An arginine on a helix of the target, a KH domain-containing protein from Candidatus Bathyarchaeota, offers a binder both a positive charge to pair with and a backbone to hydrogen-bond to.

Target sequence: MVREGFRNLMRSKICTVDLKSGILCPKCEEKVRMGEVSQLDLEVAKALLSLESKYPALQDVYFHKAVEAGDLLVVLVGRNDLPKVLSYGGRLGRELSEKLGKRKVKFIAYDSDKRRLLEELFSPAAILTVNTLWLPDGSTETKVVISRRDARRIPISIKTIKDLAKSLMNISLRVEFEGPPAYKTVRG

Starting minibinder, 64 residues in three helices: GVDFDEIFELLRERGDRYGNNFSDTKEDAREFLEDQFELYVEADGVDDYEEFMEEQLADLKEDQ

That arginine is Arg152, and the binder's second and third helices meet it. All structures and outcomes here come from a structural model, so they are plausible predictions that no measurement has checked. Each mutant makes its swaps in the baseline, the best binder so far.

## Mutant 1: position 56

Q: Gln56, in binder helix 3, only grazes target Arg152. Is predicted binding lower or higher after p.Gln56Asp?

A: Higher, and the swap joins the baseline. Asp56 also just grazes the arginine, though its negative charge may suit that neighbor. Elsewhere, binder Gly19 gains a backbone hydrogen bond with target Phe107, while bonds to target Gly90 and Arg103 disappear.

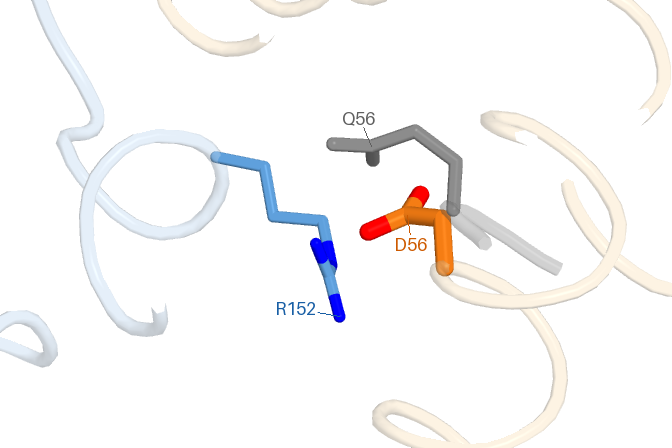
The swap p.Gln56Asp beside target Arg152, with the old side chain gray, the new one orange and target residues blue. These views use one predicted model apiece and draw its polar contacts as dashes; the discussion ignores those that don't recur across predictions.

## Mutant 2: position 58

Q: Ala58, also in helix 3, has no lasting contact with the target. What does p.Ala58Glu do to modelled binding?

A: It weakens it, so alanine stays. Glu58 makes no steady contact either. The binder's loop loses its bond with target Phe107, but nothing local explains why.

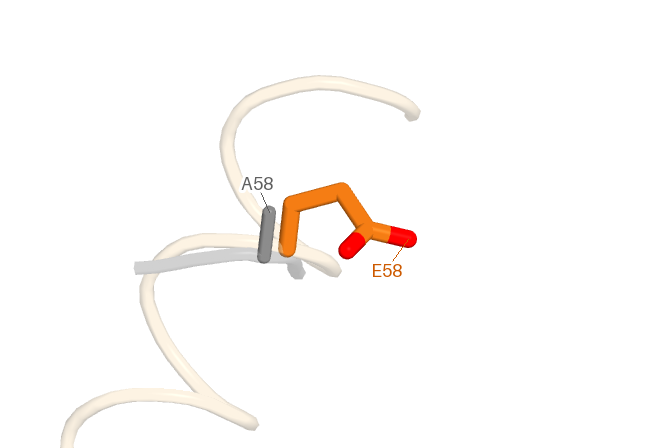
The swap p.Ala58Glu, with no target residue near enough to draw.

## Mutant 3: positions 17, 24 and 40

Q: Binder Arg17 (helix 1) brushes target Leu86, Asp24 (loop) forms a salt bridge with target Arg94, and Tyr40 (helix 2) skims target Arg152. Is the target expected to be bound less tightly after p.Arg17Pro + p.Asp24Glu + p.Tyr40His?

A: Yes, far less tightly, and none is kept. The binder no longer has a reliable placement. Proline may distort helix 1, but the swaps cannot be judged separately.

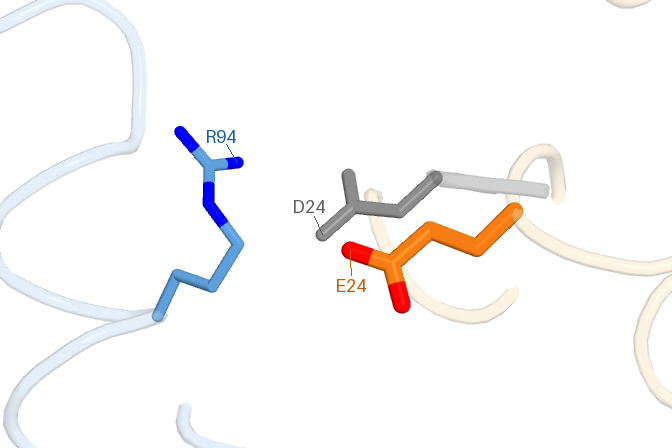
The swap p.Asp24Glu beside target Arg94.

## Mutant 4: position 20

Q: Asn20, in the binder's loop, rests against target Lys106. Is computed binding lower or higher after p.Asn20Ile?

A: Much lower, so asparagine stays. No trustworthy complex emerges. Perhaps the loop needs a backbone shape that asparagine adopts easily and branched isoleucine resists.

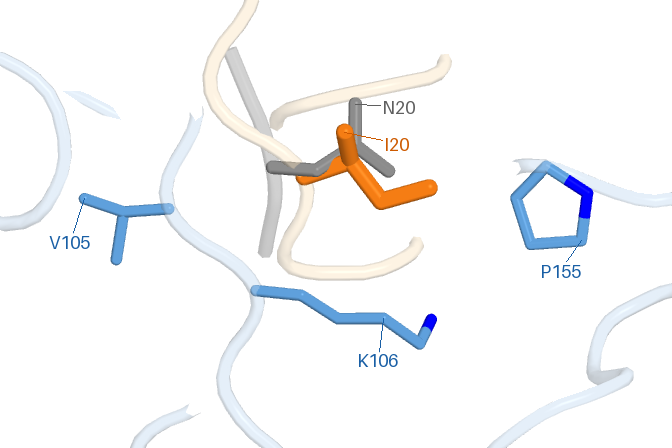
The swap p.Asn20Ile near target Val105, Lys106 and Pro155.

## Mutant 5: position 63

Q: Asp63, at the end of binder helix 3, pairs with the charge of target Arg153. What does p.Asp63Asn do to predicted binding?

A: It weakens it greatly, and the baseline stands. Asparagine has a similar shape without the charge, so lost attraction may contribute. With the binder's position now uncertain, contacts cannot explain the size of the drop.

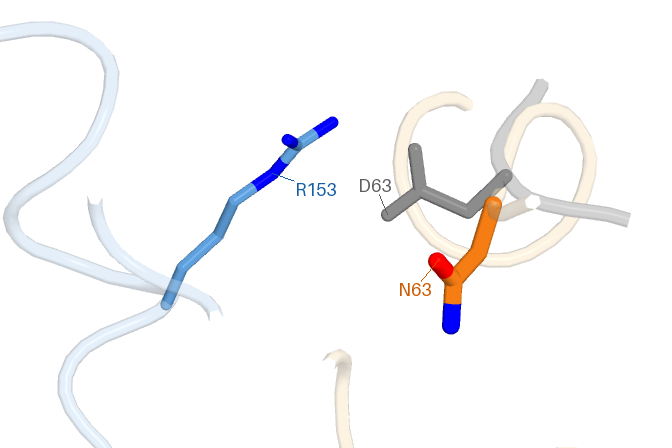
The swap p.Asp63Asn, laid onto the earlier design's pose, beside target Arg153.

## Mutant 6: position 43

Q: Ala43, in binder helix 2, lies against target Arg148 and Phe177, and its backbone hydrogen-bonds to that arginine. Is the target predicted to be bound less tightly after p.Ala43Ile?

A: No, more tightly, and the swap is kept. Ile43 retains the hydrogen bond and the contact with the ring, while binder Tyr40 now engages target Arg148 and Ala151. A larger side chain may seat this helix better. The gain comes despite lost salt bridges to target Arg152 and Arg153, so the bridge from binder Asp63 is not indispensable.

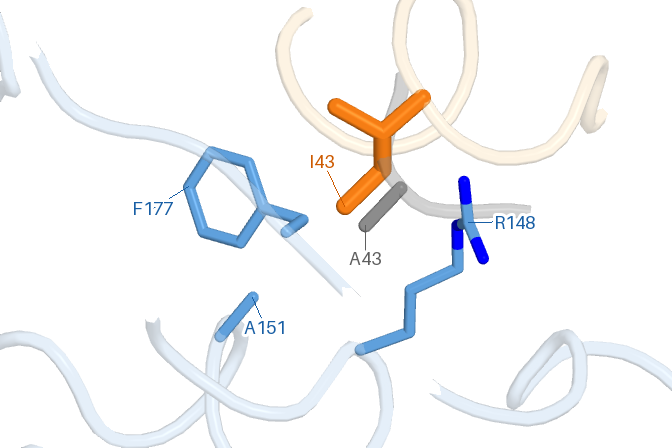
The swap p.Ala43Ile among target Arg148, Ala151 and Phe177.

## Mutant 7: positions 23, 32 and 56

Q: Binder Ser23 (loop) has no regular partner, Phe32 (helix 2) leans on target Pro155, and Asp56 grazes target Arg152. Is modelled binding lower or higher after p.Ser23Tyr + p.Phe32Tyr + p.Asp56Met?

A: Higher, and all three enter the baseline. Tyr23 brushes target Pro155. Tyr32 stays on that proline and adds hydrogen bonds to the backbone of target Arg152 and Ile154, while Met56 lies against the arginine. The new hydroxyl and the added packing could both help, but no swap can take the credit alone.

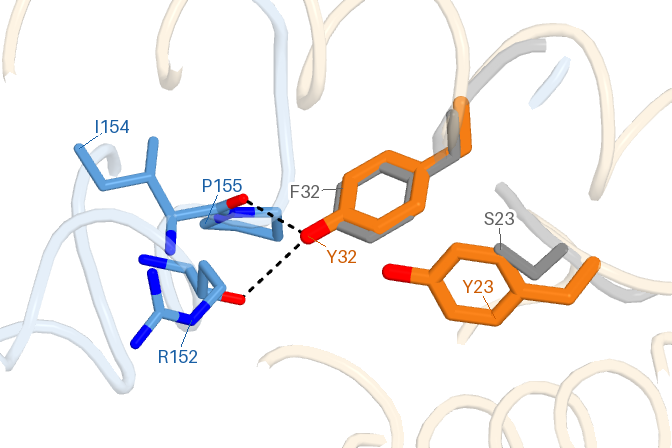
The swaps p.Phe32Tyr + p.Ser23Tyr near target Arg152, Ile154 and Pro155.

## Mutant 8: position 18

Q: Tyr18, in binder helix 1, sits on target Pro124. What does p.Tyr18Ile do to computed binding?

A: Nothing notable; it holds steady, and tyrosine stays. Ile18 covers the same proline, suggesting that nonpolar surface serves here with or without a ring.

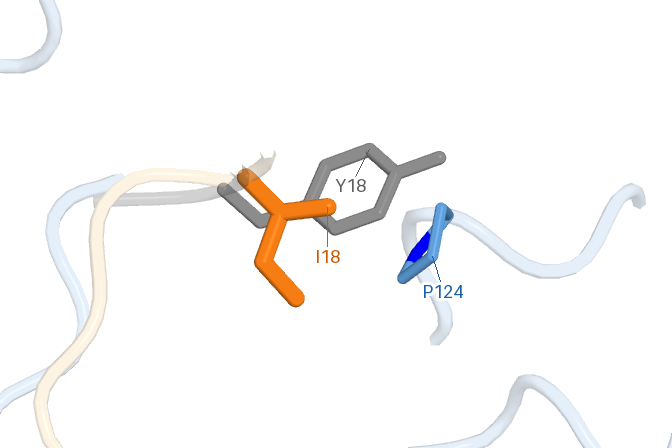
The swap p.Tyr18Ile beside target Pro124.

## Mutant 9: position 43 again

Q: In the current baseline, binder Ile43 contacts target Arg148 and Phe177. Is the target expected to be bound less tightly after p.Ile43Asn?

A: No, about equally tightly, and isoleucine remains. Asn43 still reaches target Phe177. Since a polar residue of similar size does as well, the advantage over alanine may lie more in bulk than in hydrophobicity.

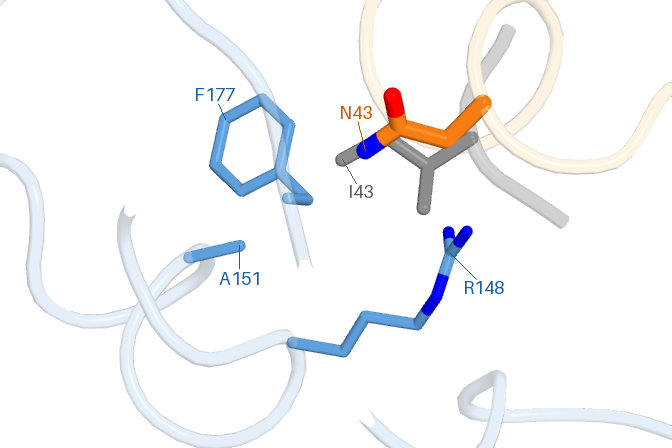
The swap p.Ile43Asn among target Arg148, Ala151 and Phe177.

## Mutant 10: position 21

Q: Asn21, in the binder's loop, hydrogen-bonds to the strand backbone at target Val105. Is predicted binding lower or higher after p.Asn21Arg?

A: Lower, so the swap is dropped. Arg21 bonds backbone to backbone with the valine and touches target Gly90 and Gly93, but brings positive charge close to target Arg94. That arginine loses its bridge to binder Asp24, making repulsion a likely cause.

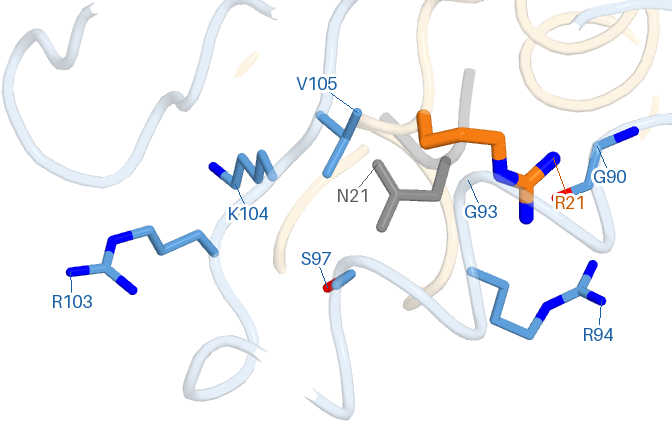
The swap p.Asn21Arg near target Gly90, Gly93, Arg94 and Val105.

## Mutant 11: position 19

Q: Gly19, in the same loop, lightly touches target Leu86, Gly89, Gly90 and Phe107. What does p.Gly19Leu do to modelled binding?

A: It weakens it, and glycine stays. Leu19 presses on target Leu86, while binder Glu55 loses its bridge to target Arg152. Glycine's small size and flexibility may be worth more than extra packing.

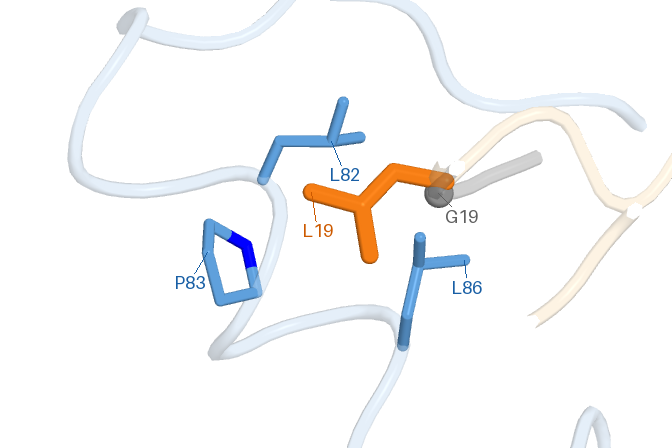
The swap p.Gly19Leu, with the old binder laid onto the new pose, near target Leu82, Pro83 and Leu86.

## Mutant 12: positions 19, 39 and 44

Q: Binder Gly19 makes those same light contacts. In helix 2, Leu39 nestles against target Ile158 and Phe177, and Asp44 against target Pro181. Is the target predicted to be bound less tightly after p.Gly19Tyr + p.Leu39Tyr + p.Asp44Leu?

A: Yes, far less tightly, and the baseline is unchanged. The binder finds no dependable position. Crowding at position 19 would fit the leucine result, though either other swap could contribute.

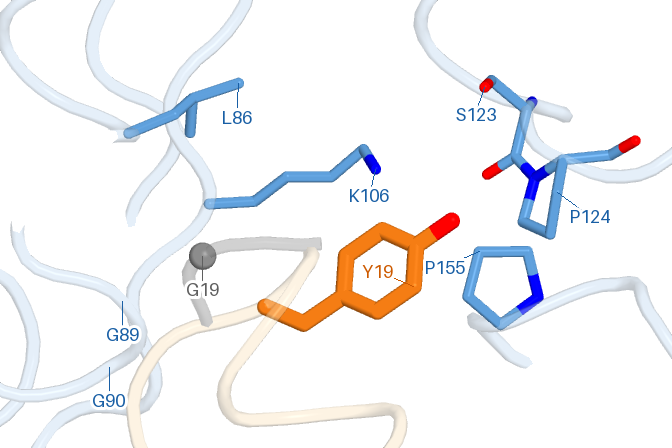
The swap p.Gly19Tyr, laid onto the earlier design's pose, near target Leu86, Gly89, Gly90 and Pro124.

## Mutant 13: position 21 again

Q: Binder Asn21 still bonds to the backbone of target Val105. Is computed binding lower or higher after p.Asn21Glu?

A: Neither; it is essentially the same, so asparagine stays. Glu21 sits much as arginine does but forms a salt bridge with target Arg94, which supports charge as arginine's problem. A lost bond between binder Gln36 and target Ile154 may offset the new bridge.

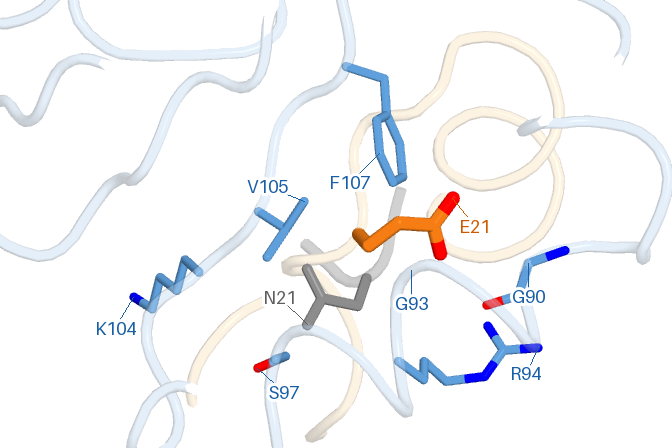
The swap p.Asn21Glu near target Gly90, Gly93, Arg94 and Val105.

## Mutant 14: positions 16, 51 and 59

Q: Binder Asp16 (helix 1) bonds to the backbone of target Gly90. In helix 3, Glu51 skims target Tyr183 and Asp59 bridges to target Arg152. What does p.Asp16Tyr + p.Glu51Asn + p.Asp59Arg do to predicted binding?

A: It weakens it sharply, and all are discarded. The binder shifts, leaving Tyr16 and Asn51 without stable partners and Arg59 scarcely reaching target Arg152 and Arg153. Removing acids and adding a base probably suits this positive surface poorly, though no single swap is isolated.

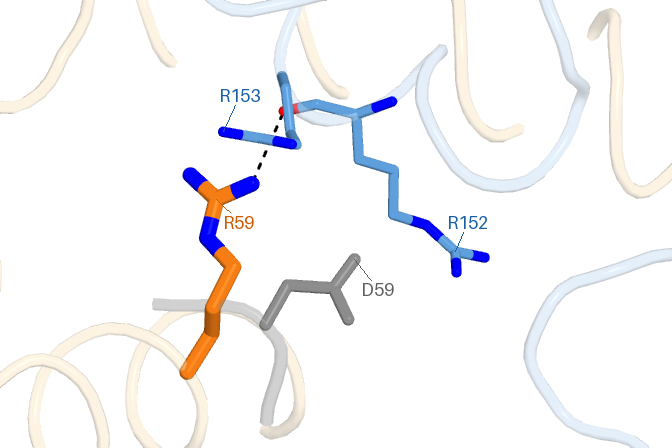
The swap p.Asp59Arg beside target Arg152 and Arg153.

## Mutant 15: position 22

Q: Phe22, in the binder's loop, lies among target Leu72, Lys104, Lys106, Pro155 and Ile156. Is the target expected to be bound less tightly after p.Phe22Ala?

A: No, more tightly, and the swap is kept. Ala22 touches only target Lys104, and binder Tyr32 loses its bond to target Arg152. However, binder Phe52 and Glu55 now press on that arginine, and binder Asn20 bonds to the backbone of target Pro155. Removing the ring may let the rest settle closer.

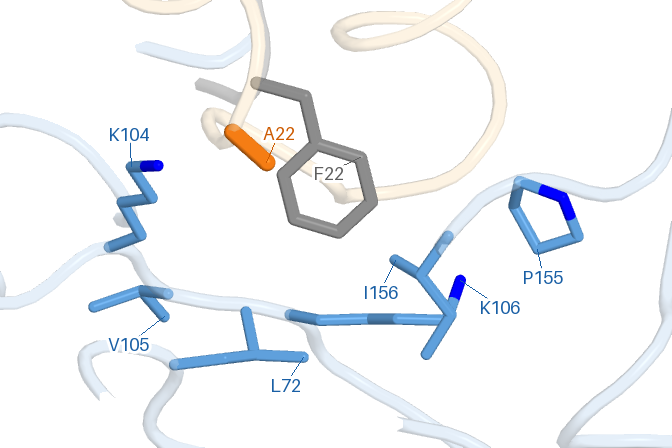
The swap p.Phe22Ala among target Leu72, Lys104, Lys106, Pro155 and Ile156.

## What this target wants

The best design carries p.Phe22Ala + p.Ser23Tyr + p.Phe32Tyr + p.Ala43Ile + p.Gln56Met. Its interface is confidently modelled, and it is predicted to bind far better than the start.

Final sequence: GVDFDEIFELLRERGDRYGNNAYDTKEDAREYLEDQFELYVEIDGVDDYEEFMEEMLADLKEDQ

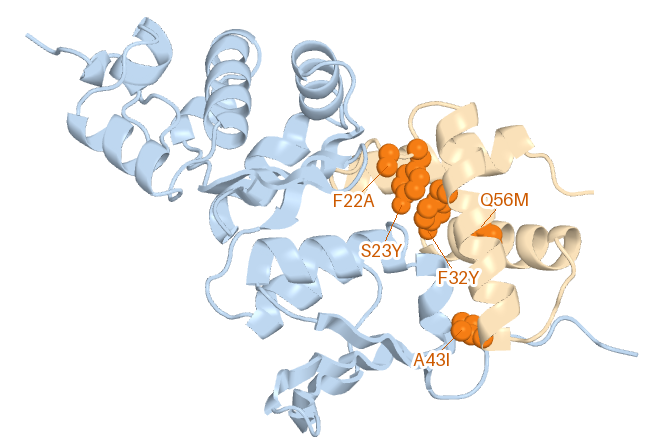
The final complex, with the target pale blue, the binder pale orange and side chains that differ from the start as orange spheres.

The predictions favor acids facing the target's positive charges: binder Asp16 and Asp24 at target Arg94, Asp28 and Glu31 at target Lys104, Glu55 and Asp59 at target Arg152, and Asp63 at target Arg153.

They also favor a compact binder loop that bonds to the backbone of target Val105 and Phe107, with glycine at 19, asparagine at 20, asparagine or glutamate at 21 and alanine at 22.

For packing, binder position 18 takes tyrosine or isoleucine on target Pro124, while Leu39 and a medium-sized residue at 43 cover target Phe177. Binder Tyr23 and Tyr32 by target Pro155, and Met56 on target Arg152, are supported only as a set.

In the binder, the predictions discourage bulk at 19 or 22, isoleucine at 20, positive charge at 21, glutamate at 58 and removing acids that face the target's arginines.